# An antibody against a bacterial cold-shock protein

Our target was a bacterial cold-shock protein, from a family of small proteins that bind single-stranded nucleic acids.

Target sequence: MSKGTVKWFNNQKGYGFICDEEGNDLFVHYSGIVSEMEYKTLKEGAEVEYEVSEGDKGPQAVNVKAV

The binder was an antibody Fv, starting from: VH: QVQLQESGPGLVKPSETLSLTCTVSGGSINNYDYQWGWIRQPPGKGLEWIGSIYPNGNTNYNPSLKSRVTISVDTSKNQFSLKMNSMTAADTAVYYCARARYIYEDSSYDLYPSIIDYWGQGTLVTVSS VL: QSALTQPPSVSGAPGQRVAISCTGSSADVENIEYVHWYQQLPRTAPKLLIYGGDKRPSGVPDRFSGSQSGTSASLVITGLQPEDEADYFCQSFDTSRYVVVFGTGTKVTVL

This is the structural model for those sequences.
């Protein structure tokens, strides 16, 4: 699991970005968020743990969990 | 090239459970760009989304069917499955498995969700009464 | 509950232009921003034709075009050909509820 901070997340569109520990932006889609809530969101500035998944268009954060 | 193939019984008795499996070839189901879905079409009628699953087991279901539907994924077999309880004659339909994706465009900061880019051939499930 | 409303059928002669509307018909379909279109030839599975309101995947002829404004979308076929005779479905996604919504379907007949 990697660590980062939520840069922003657009609740209406269901995607956003995490800033990793090296200062790089990493895409996150709502489907990669792990939460007991049915509606998946992330709060700007929250600390998260995540895994990096390599997709067709580059890396994304998956299994994203607030810590 | 990705191919999806439905398998399972074509005939189900009323009140029993439908169990279908979709086998994915030519690509990995363990790719978070994609979600994997089930869609049905009664003969001569329109399309109804049943539900979708991601590689990590996250699911989304049609609210009208949610109480009797379970979708699961087995990434080691490159398969995902549908179980639908309490089948009735109204559930007679062609059942499709499908791959959906989203596309994020950097230039516009836009996301195009739930694009179904591959469909299985479909399998007719008849509920005899 | 929720479906996108399409006309049941449209028709045209070869070479003509036909248009298919796709309109949100339910208050439960919130945040619908992008409509996708599928072509279903007889006794086959649907095939992606247009995504994101107006974008054509590789391999789709440019006589197929889409447009979208608000909760209303349109698919236009110009230069209508006999092989375009099929059922056409629009589809959207309500991100606030994670619900996939299909249109009611339109049969295109080539006269």
């Amino acid at each position: 699991m990697s660590k980062g901070t939520v840069k922003w997340f657009n609740n209406q569109k269901g995607y956003g970005f995490i800033c990793d520990e090296e200062g790089n932006d990493l895409f996150v889609h709502y489907s990669g968020i792990v939460s007991e809530m049915e509606y998946k969101t992330l709060k700007e500035g929250a600390e998260v743990e995540y895994e990096v998944s390599e997709g067709d268009k580059g890396p994304q954060a998956v299994n994203v969990k607030a810590v | 090239q990705v191919q999806l193939q439905e398998s399972g019984p074509g005939l189900v008795k009323p009140s029993e459970t439908l169990s279908l499996t979709c086998t994915v070839s030519g690509g990995s189901i363990n790719n978070y760009d994609y979600q994997w879905g089930w869609i049905r079409q009664p003969p001569g009628k329109g399309l109804e989304w049943i539900g979708s699953i991601y590689p990590n087991g996250n699911t989304n279901y049609n609210p009208s069917l949610k109480s009797r539907v379970t979708i699961s994924v087995d990434t080691s077999k490159n398969q995902f499955s549908l179980k639908m309880n309490s089948m009735t004659a109204a559930d007679t339909a062609v059942y499709y498995c499908a791959r959906a994706r989203y596309i994020y465009e950097d230039s516009s900061y836009d996301l195009y969700p739930s694009i179904i880019d591959y469909w299985g051939q479909g399998t007719l499930v008849t509920v005899s009464s | 509950q929720s479906a996108l409303t399409q006309p049941p059928s449209v028709s045209g002669a070869p070479g003509q232009r036909v248009a298919i509307s796709c309109t949100g018909s339910s208050a439960d379909v919130e945040n619908i921003e992008y409509v996708h279109w599928y072509q279903q030839l007889p006794r086959t599975a649907p095939k992606l034709l247009i995504y994101g309101g107006d974008k054509r995947p590789s391999g789709v002829p440019d006589r197929f075009s889409g447009s979208q404004s608000g909760t209303s979308a349109s698919l236009v076929i110009t230069g209508l050909q006999p092989e375009d005779e099929a059922d056409y479905f629009c589809q959207s996604f309500d991100t606030s509820r994670y619900v996939v919504v299909f249109g009611t379907g339109t049969k295109v007949t080539v006269l």

The site took in an aromatic patch on the target's strands (Y15, F17, F27, H29), a short helix at Y30 and S31, and loops carrying K13, Y39, K40 and D56. Numbering runs sequentially along each chain. Antibody residues are marked heavy or light; unmarked ones belong to the target.

Every structure here was a prediction, and every effect on binding was computed from those structures rather than measured. Each mutant was built on the incumbent, the best design so far, and compared with it.

## The aromatic patch and the flanking loops

We began with heavy Y102I, in CDR-H3. The tyrosine lay against F27 and H29 and hydrogen-bonded to Q60. The predicted verdict on binding was unfavorable. Isoleucine reached only H29, and the salt bridge from heavy D110 to K13 disappeared. A short, branched side chain probably could not cover what the flat ring had.

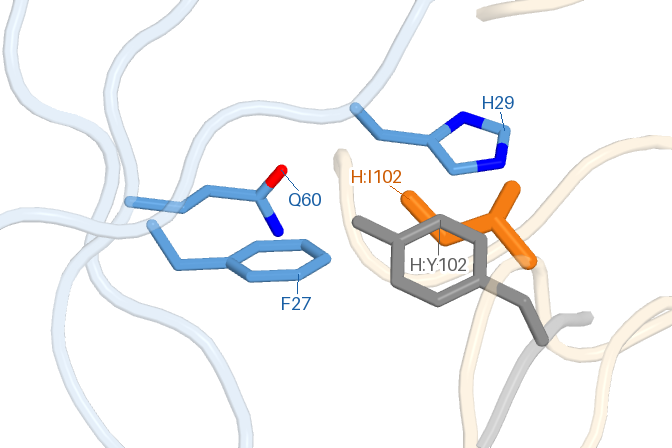
Heavy Y102I beside F27, H29 and Q60, with the old side chain gray, the new one orange and target residues blue. Here and below, any dashes link polar atoms that lie close in one sampled model; the description keeps to bonds found in a majority of the models.

Next came light T95F and S96Y, in CDR-L3, where the threonine touched K13 and the serine grazed Y39. With these mutations, predicted binding appeared diminished. The phenylalanine added Q12, but the tyrosine still only grazed Y39. Light F93 left Y30, and light Y98 lost its hydrogen bond to the K40 backbone, so the extra bulk may have unsettled the loop.

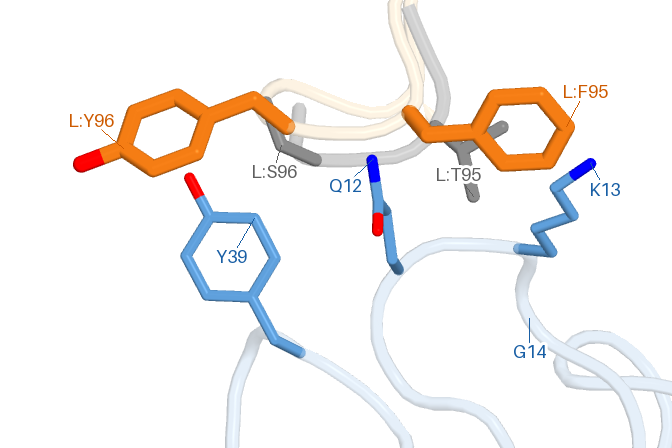
Light T95F and S96Y near Q12, K13 and Y39.

Heavy D33I replaced a CDR-H1 aspartate that touched G55 and hydrogen-bonded to Q60 and the D56 backbone, close to D56's own negative charge. The mutation was predicted to strongly disfavor complex formation. No reliable pose emerged. Isoleucine cannot make those hydrogen bonds, which perhaps mattered more than relieving the repulsion.

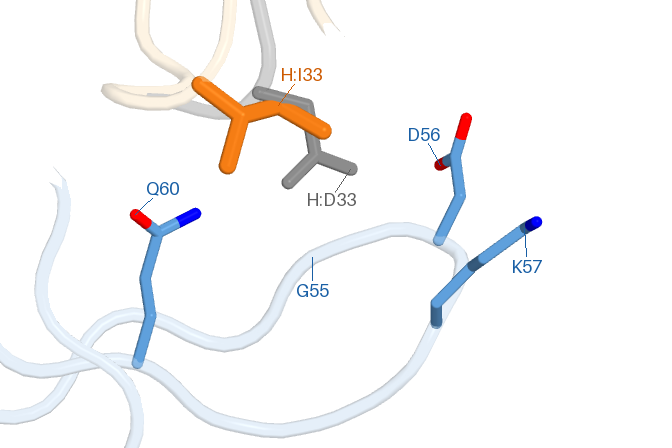
Heavy D33I laid onto the earlier design's pose, beside G55, D56 and Q60.

Heavy Y102R and Y104A changed both the tyrosine over F27 and H29 and the one over Y15, F17 and F27. The model said the pair weakened the interface. Arginine kept H29 and the bond to Q60, while alanine touched only K57. Heavy Y109 gained contact with Y15 and F17, apparently too little to replace the missing rings.

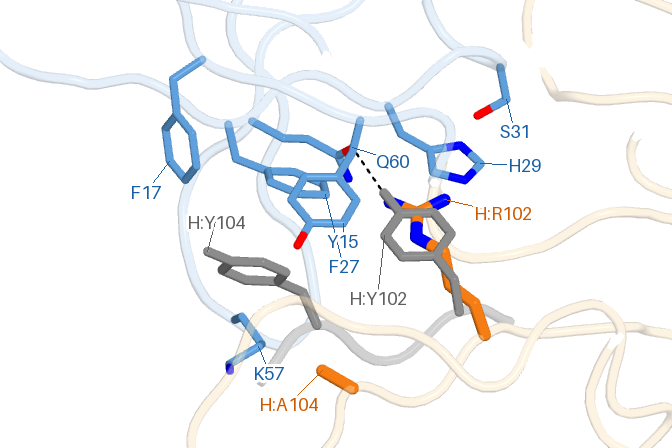
Heavy Y102R and Y104A among Y15, F17, F27, H29, K57 and Q60.

We then came to heavy Y34I, N58Q and Y102W. The original residues hydrogen-bonded to D56, the backbone of S31 and I33, and Q60, respectively. This mutant reduced predicted binding relative to the incumbent. The pose shifted: tryptophan bonded to H29 and S31, glutamine reached Y30, Y39 and K40, and isoleucine found no lasting partner. Heavy D33 lost G55 and D56, so the new contacts seemingly came at the expense of that loop.

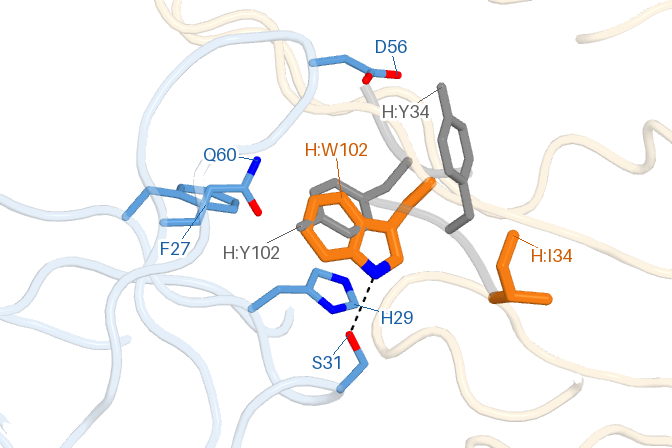
Heavy Y102W and Y34I with F27, H29, S31, D56 and Q60.

Heavy Y32V, D33E and N56D altered the residues meeting V62, the D56 loop and N63. The computed verdict was strongly unfavorable. Valine and glutamate kept their predecessors' contacts, but the new aspartate lost the hydrogen bond to N63, and the heavy D110 salt bridge went too. Those losses did not clearly explain so large a drop.

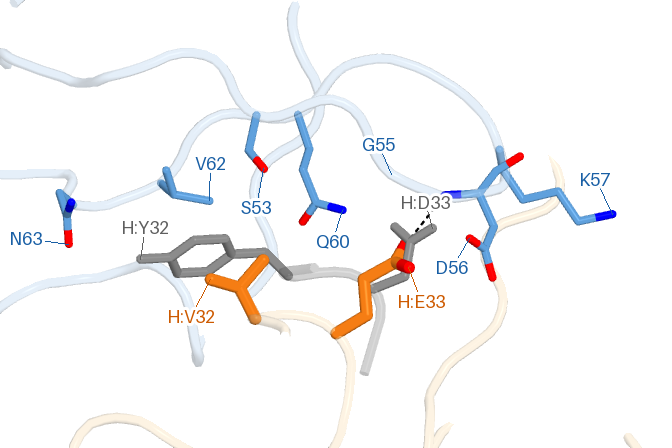
Heavy D33E and Y32V near G55, D56, Q60, V62 and N63.

## Around the helix and the Y39 loop

Heavy Q35W and D110H replaced a glutamine that just brushed Y30 and the aspartate paired with K13. In their presence, predicted binding appeared enhanced, and this mutant became the incumbent. Tryptophan settled against S31 and hydrogen-bonded to it, while histidine made no persistent contact. Heavy L111 gained H29, and heavy Y102 traded F27 for S31. A closer fit at the helix plausibly outweighed the lost salt bridge, though neither mutation was tested alone.

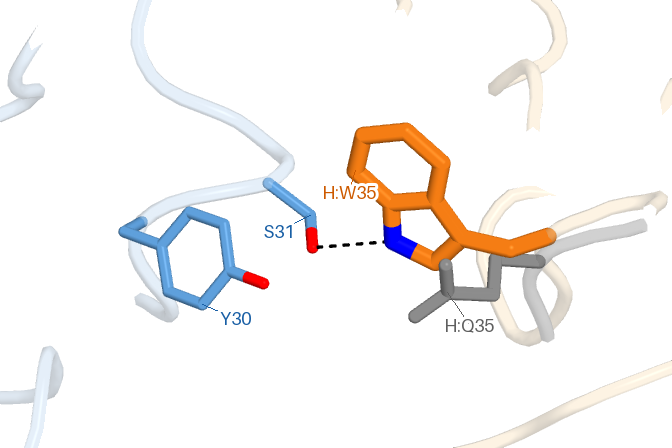
Heavy Q35W beside Y30 and S31.

The next mutant combined heavy R101A, heavy Y104F and light Y98R. The arginine now formed a salt bridge with D56, the heavy tyrosine covered the aromatic patch, and the light tyrosine met Y30, Y39 and the K40 backbone. In the prediction, the trio left complex formation essentially unaffected. Alanine gave up the salt bridge, but phenylalanine and the new arginine preserved their positions' contacts, suggesting that neither tyrosine hydroxyl was essential.

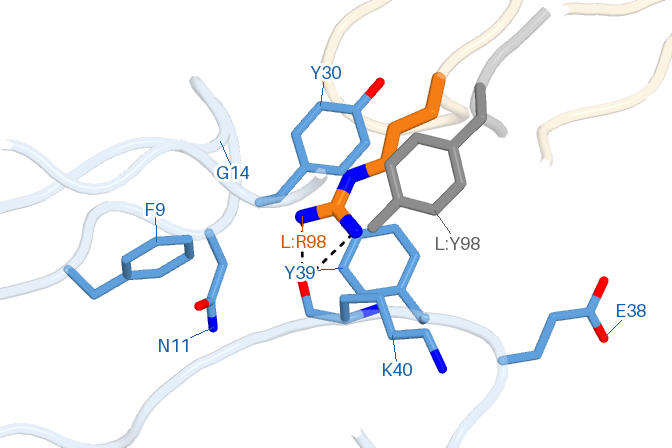
Light Y98R near Y30, Y39 and K40.

Heavy Y104F and light Y98R then returned with heavy Y109L, at a residue whose backbone hydrogen-bonded to Y15. The model said this set strengthened the interface, and we carried it forward. Leucine kept the backbone bond, which needs no particular side chain. Light R98 added a hydrogen bond to Y39, and heavy N60 gained one to Y30. The difference from the previous mutant could have come from the leucine, from keeping heavy R101, or from both.

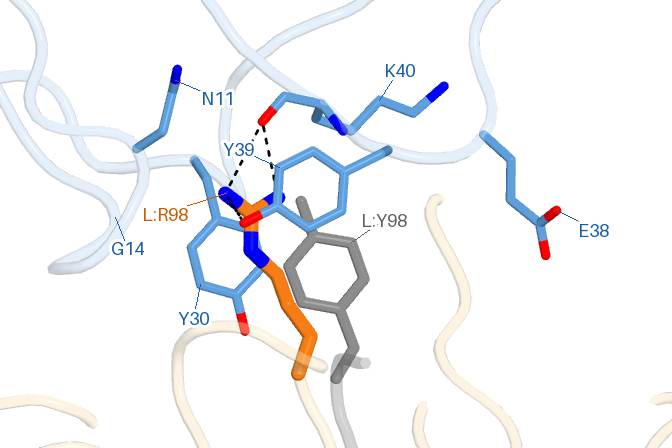
Light Y98R with Y30, Y39 and K40.

## The patch and its rim

Heavy Y34W, Y102A and F104I changed a residue by now without a regular partner, the ring against H29, and the ring over Y15, F17 and F27. The mutant sharply reduced predicted binding. The model could not place it with confidence. Stripping both rings from the patch was a likely cause, although the bulky tryptophan may have contributed.

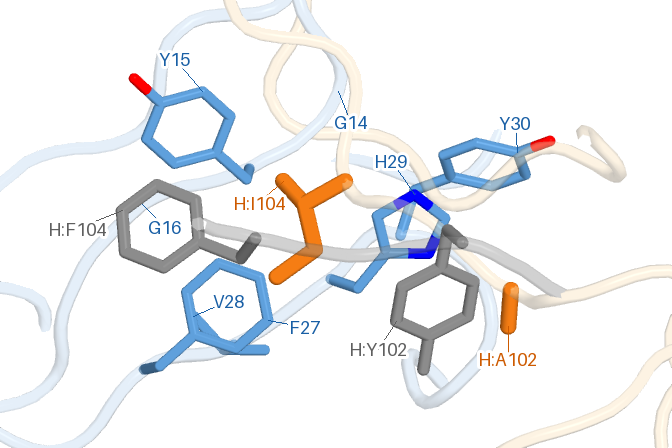
Heavy F104I and Y102A laid onto the earlier design's pose, near Y15, F27 and H29.

Heavy F104P and light R98N altered that same ring over the patch and the arginine spanning Y30, Y39 and K40. The predicted verdict was strongly unfavorable. Again there was no dependable pose. Proline lacks an aromatic face and constrains the backbone, and asparagine has much less reach than arginine; either could have been responsible.

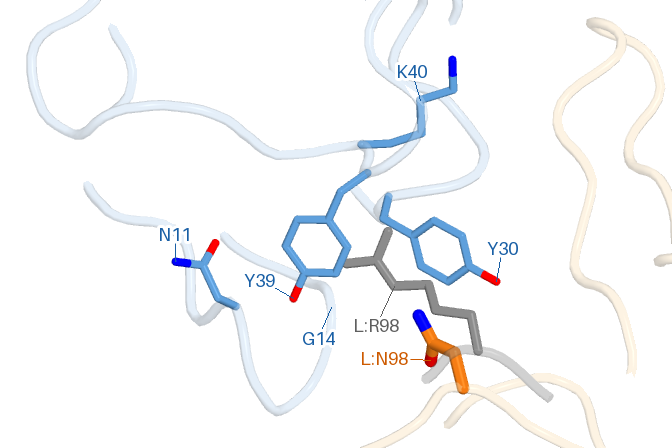
Light R98N near Y30, Y39 and K40.

Heavy N60S and light T95L replaced the asparagine bonded to Y30 and the threonine against Q12 and K13. With both present, modelled binding appeared unaffected. Serine lost the bond, and leucine only skimmed Q12, K13 and Y39. Light R98 picked up the N11 backbone. The original contacts seemed dispensable, or were compensated.

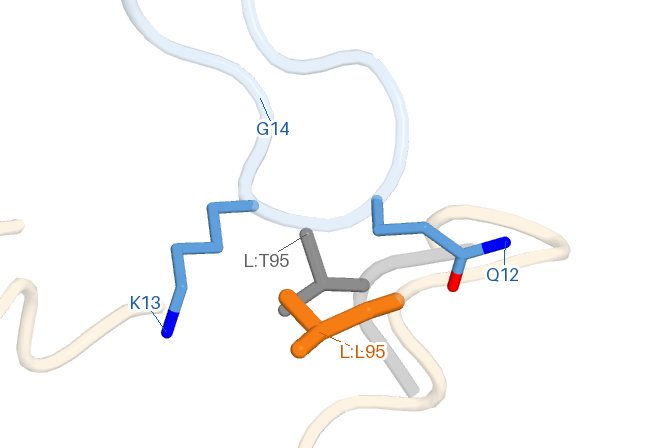
Light T95L beside Q12, K13 and G14.

Heavy R101S and L111F changed the salt-bridge partner of D56 and a leucine touching Y15 and H29. The pair was predicted to leave complex formation about the same. Serine hydrogen-bonded to K57 and phenylalanine added F27, but heavy Y102 lost H29 and its bond to Q60. Gains and losses probably cancelled.

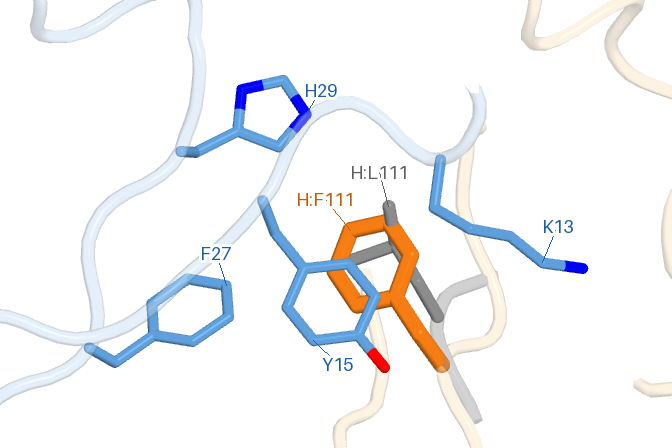
Heavy L111F among Y15, F27 and H29.

## The heavy-chain loops

Heavy A100E stood alone, at a CDR-H3 position with no sustained contact with the target. The model said it strengthened the interface, making this the new incumbent. The glutamate made no lasting contact either, although heavy Y102 now also leaned against Q60. An indirect effect on loop shape was possible, but the contacts did not explain the gain.

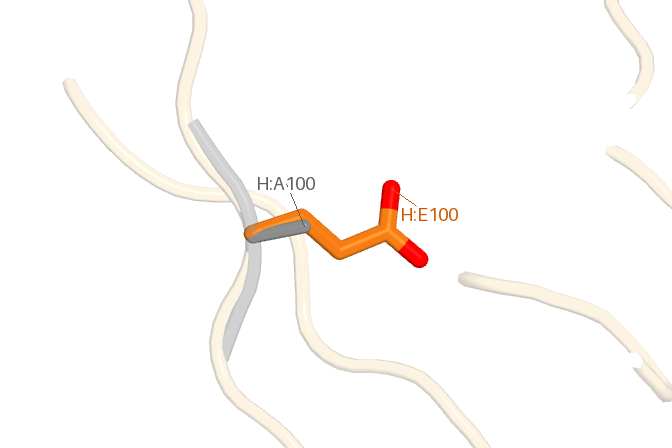
Heavy A100E, with no target residue close enough to be drawn.

Heavy N56Y, Y102S and F104L replaced the asparagine bonded to N63 and the S31 backbone, along with both rings over the patch. Predicted binding fell far below the incumbent's. No trustworthy pose was found. This fitted a need for aromatic cover, though the mutations could not be separated.

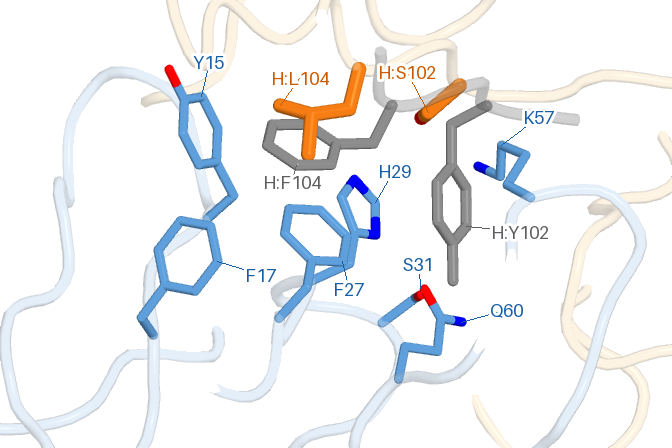
Heavy Y102S and F104L with Y15, F17, F27, H29, S31 and Q60.

Heavy N58R changed a CDR-H2 asparagine that touched K40 and hydrogen-bonded to the backbone of S31 and I33. The computed verdict was strongly unfavorable. Arginine bonded to the backbone of Y30 and I33, but heavy N56 lost its bond to N63 and heavy K66 its salt bridge with E38. A long, positive side chain near K40 probably fitted poorly and disturbed its neighbors.

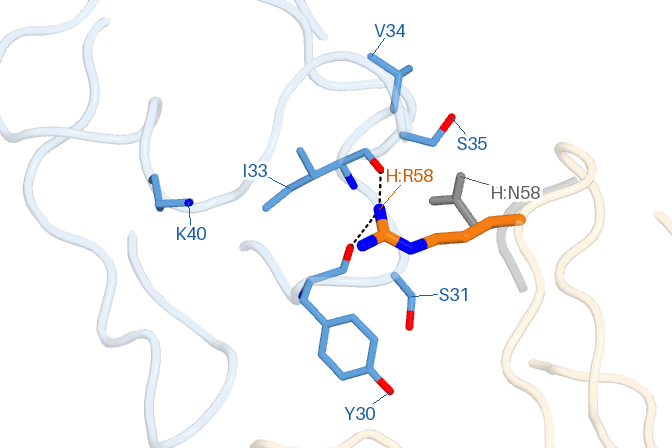
Heavy N58R near Y30, S31, I33 and K40.

Heavy Y32F removed the hydroxyl from a tyrosine that rested on S53 and V62 and hydrogen-bonded to N63 and, through its backbone, Q60. Predicted binding appeared unaffected. Phenylalanine kept everything except the bond to N63, which heavy N56 also lost. Bonding to N63 seemed to add little.

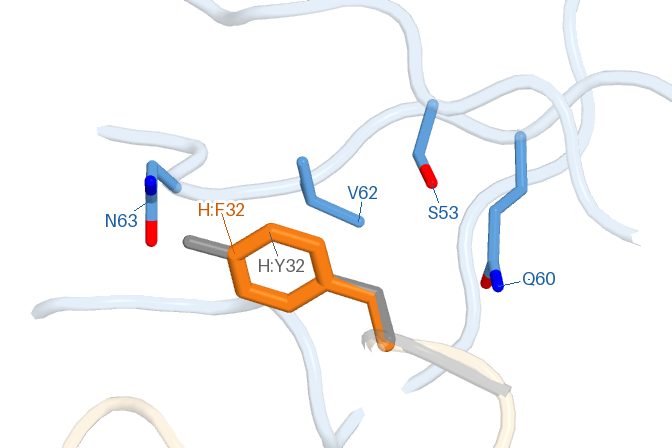
Heavy Y32F beside S53, Q60, V62 and N63.

Heavy Y102F made the same substitution at the ring lying against H29, S31 and Q60, with its hydrogen bond to Q60. The model expected complex formation to be essentially unchanged. The bond vanished while the ring's contacts stayed, suggesting that the flat aromatic surface was what counted.

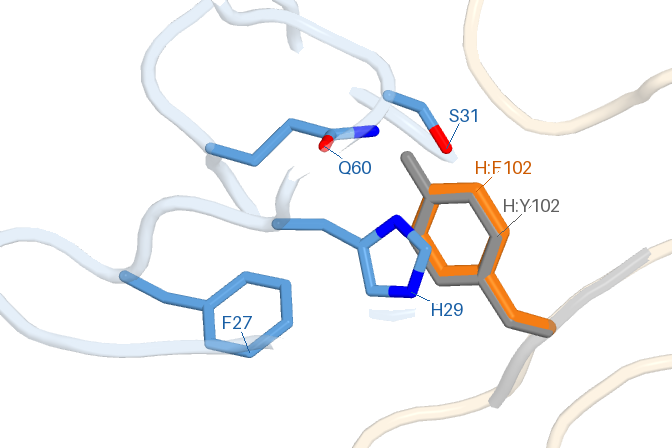
Heavy Y102F with F27, H29, S31 and Q60.

## What the target wanted

The best design overall carried heavy Q35W, A100E, Y104F, Y109L and D110H, plus light Y98R. Its predicted binding was far better than the starting antibody's, and its interface was modelled with confidence.

Final sequence: VH: QVQLQESGPGLVKPSETLSLTCTVSGGSINNYDYWWGWIRQPPGKGLEWIGSIYPNGNTNYNPSLKSRVTISVDTSKNQFSLKMNSMTAADTAVYYCARERYIFEDSSLHLYPSIIDYWGQGTLVTVSS VL: QSALTQPPSVSGAPGQRVAISCTGSSADVENIEYVHWYQQLPRTAPKLLIYGGDKRPSGVPDRFSGSQSGTSASLVITGLQPEDEADYFCQSFDTSRRVVVFGTGTKVTVL

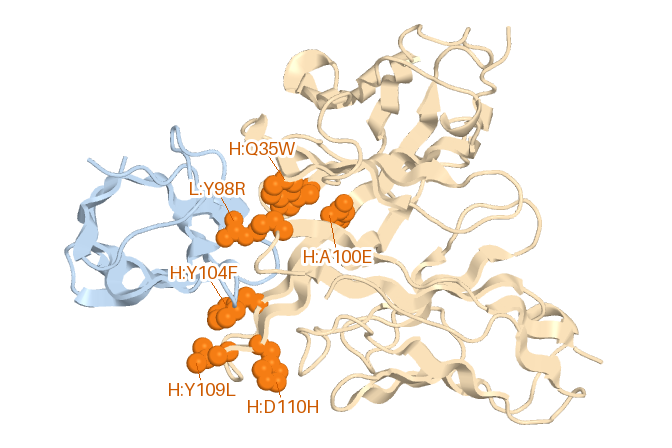
The final complex, with the target pale blue, the binder pale orange and side chains that differ from the start as orange spheres.

The predictions favored tyrosine or phenylalanine at heavy 102 and 104, covering H29 and the Y15, F17 and F27 patch. At the helix, they favored tryptophan at heavy 35, introduced alongside histidine at heavy 110, and a compact asparagine at heavy 58 to bond the target's backbone. Heavy 33 did best as aspartate beside the D56 loop. Light 98 suited a long side chain, arginine or tyrosine, reaching Y30, Y39 and K40. Glutamate at heavy 100 helped for reasons that remained unclear.

The hydroxyls at heavy 32 and 102 looked optional, as did the salt bridges from heavy 101 and 110. The predictions argued against isoleucine at heavy 33, arginine at heavy 58, paired bulky rings at light 95 and 96, and non-aromatic replacements for the rings at heavy 102 and 104.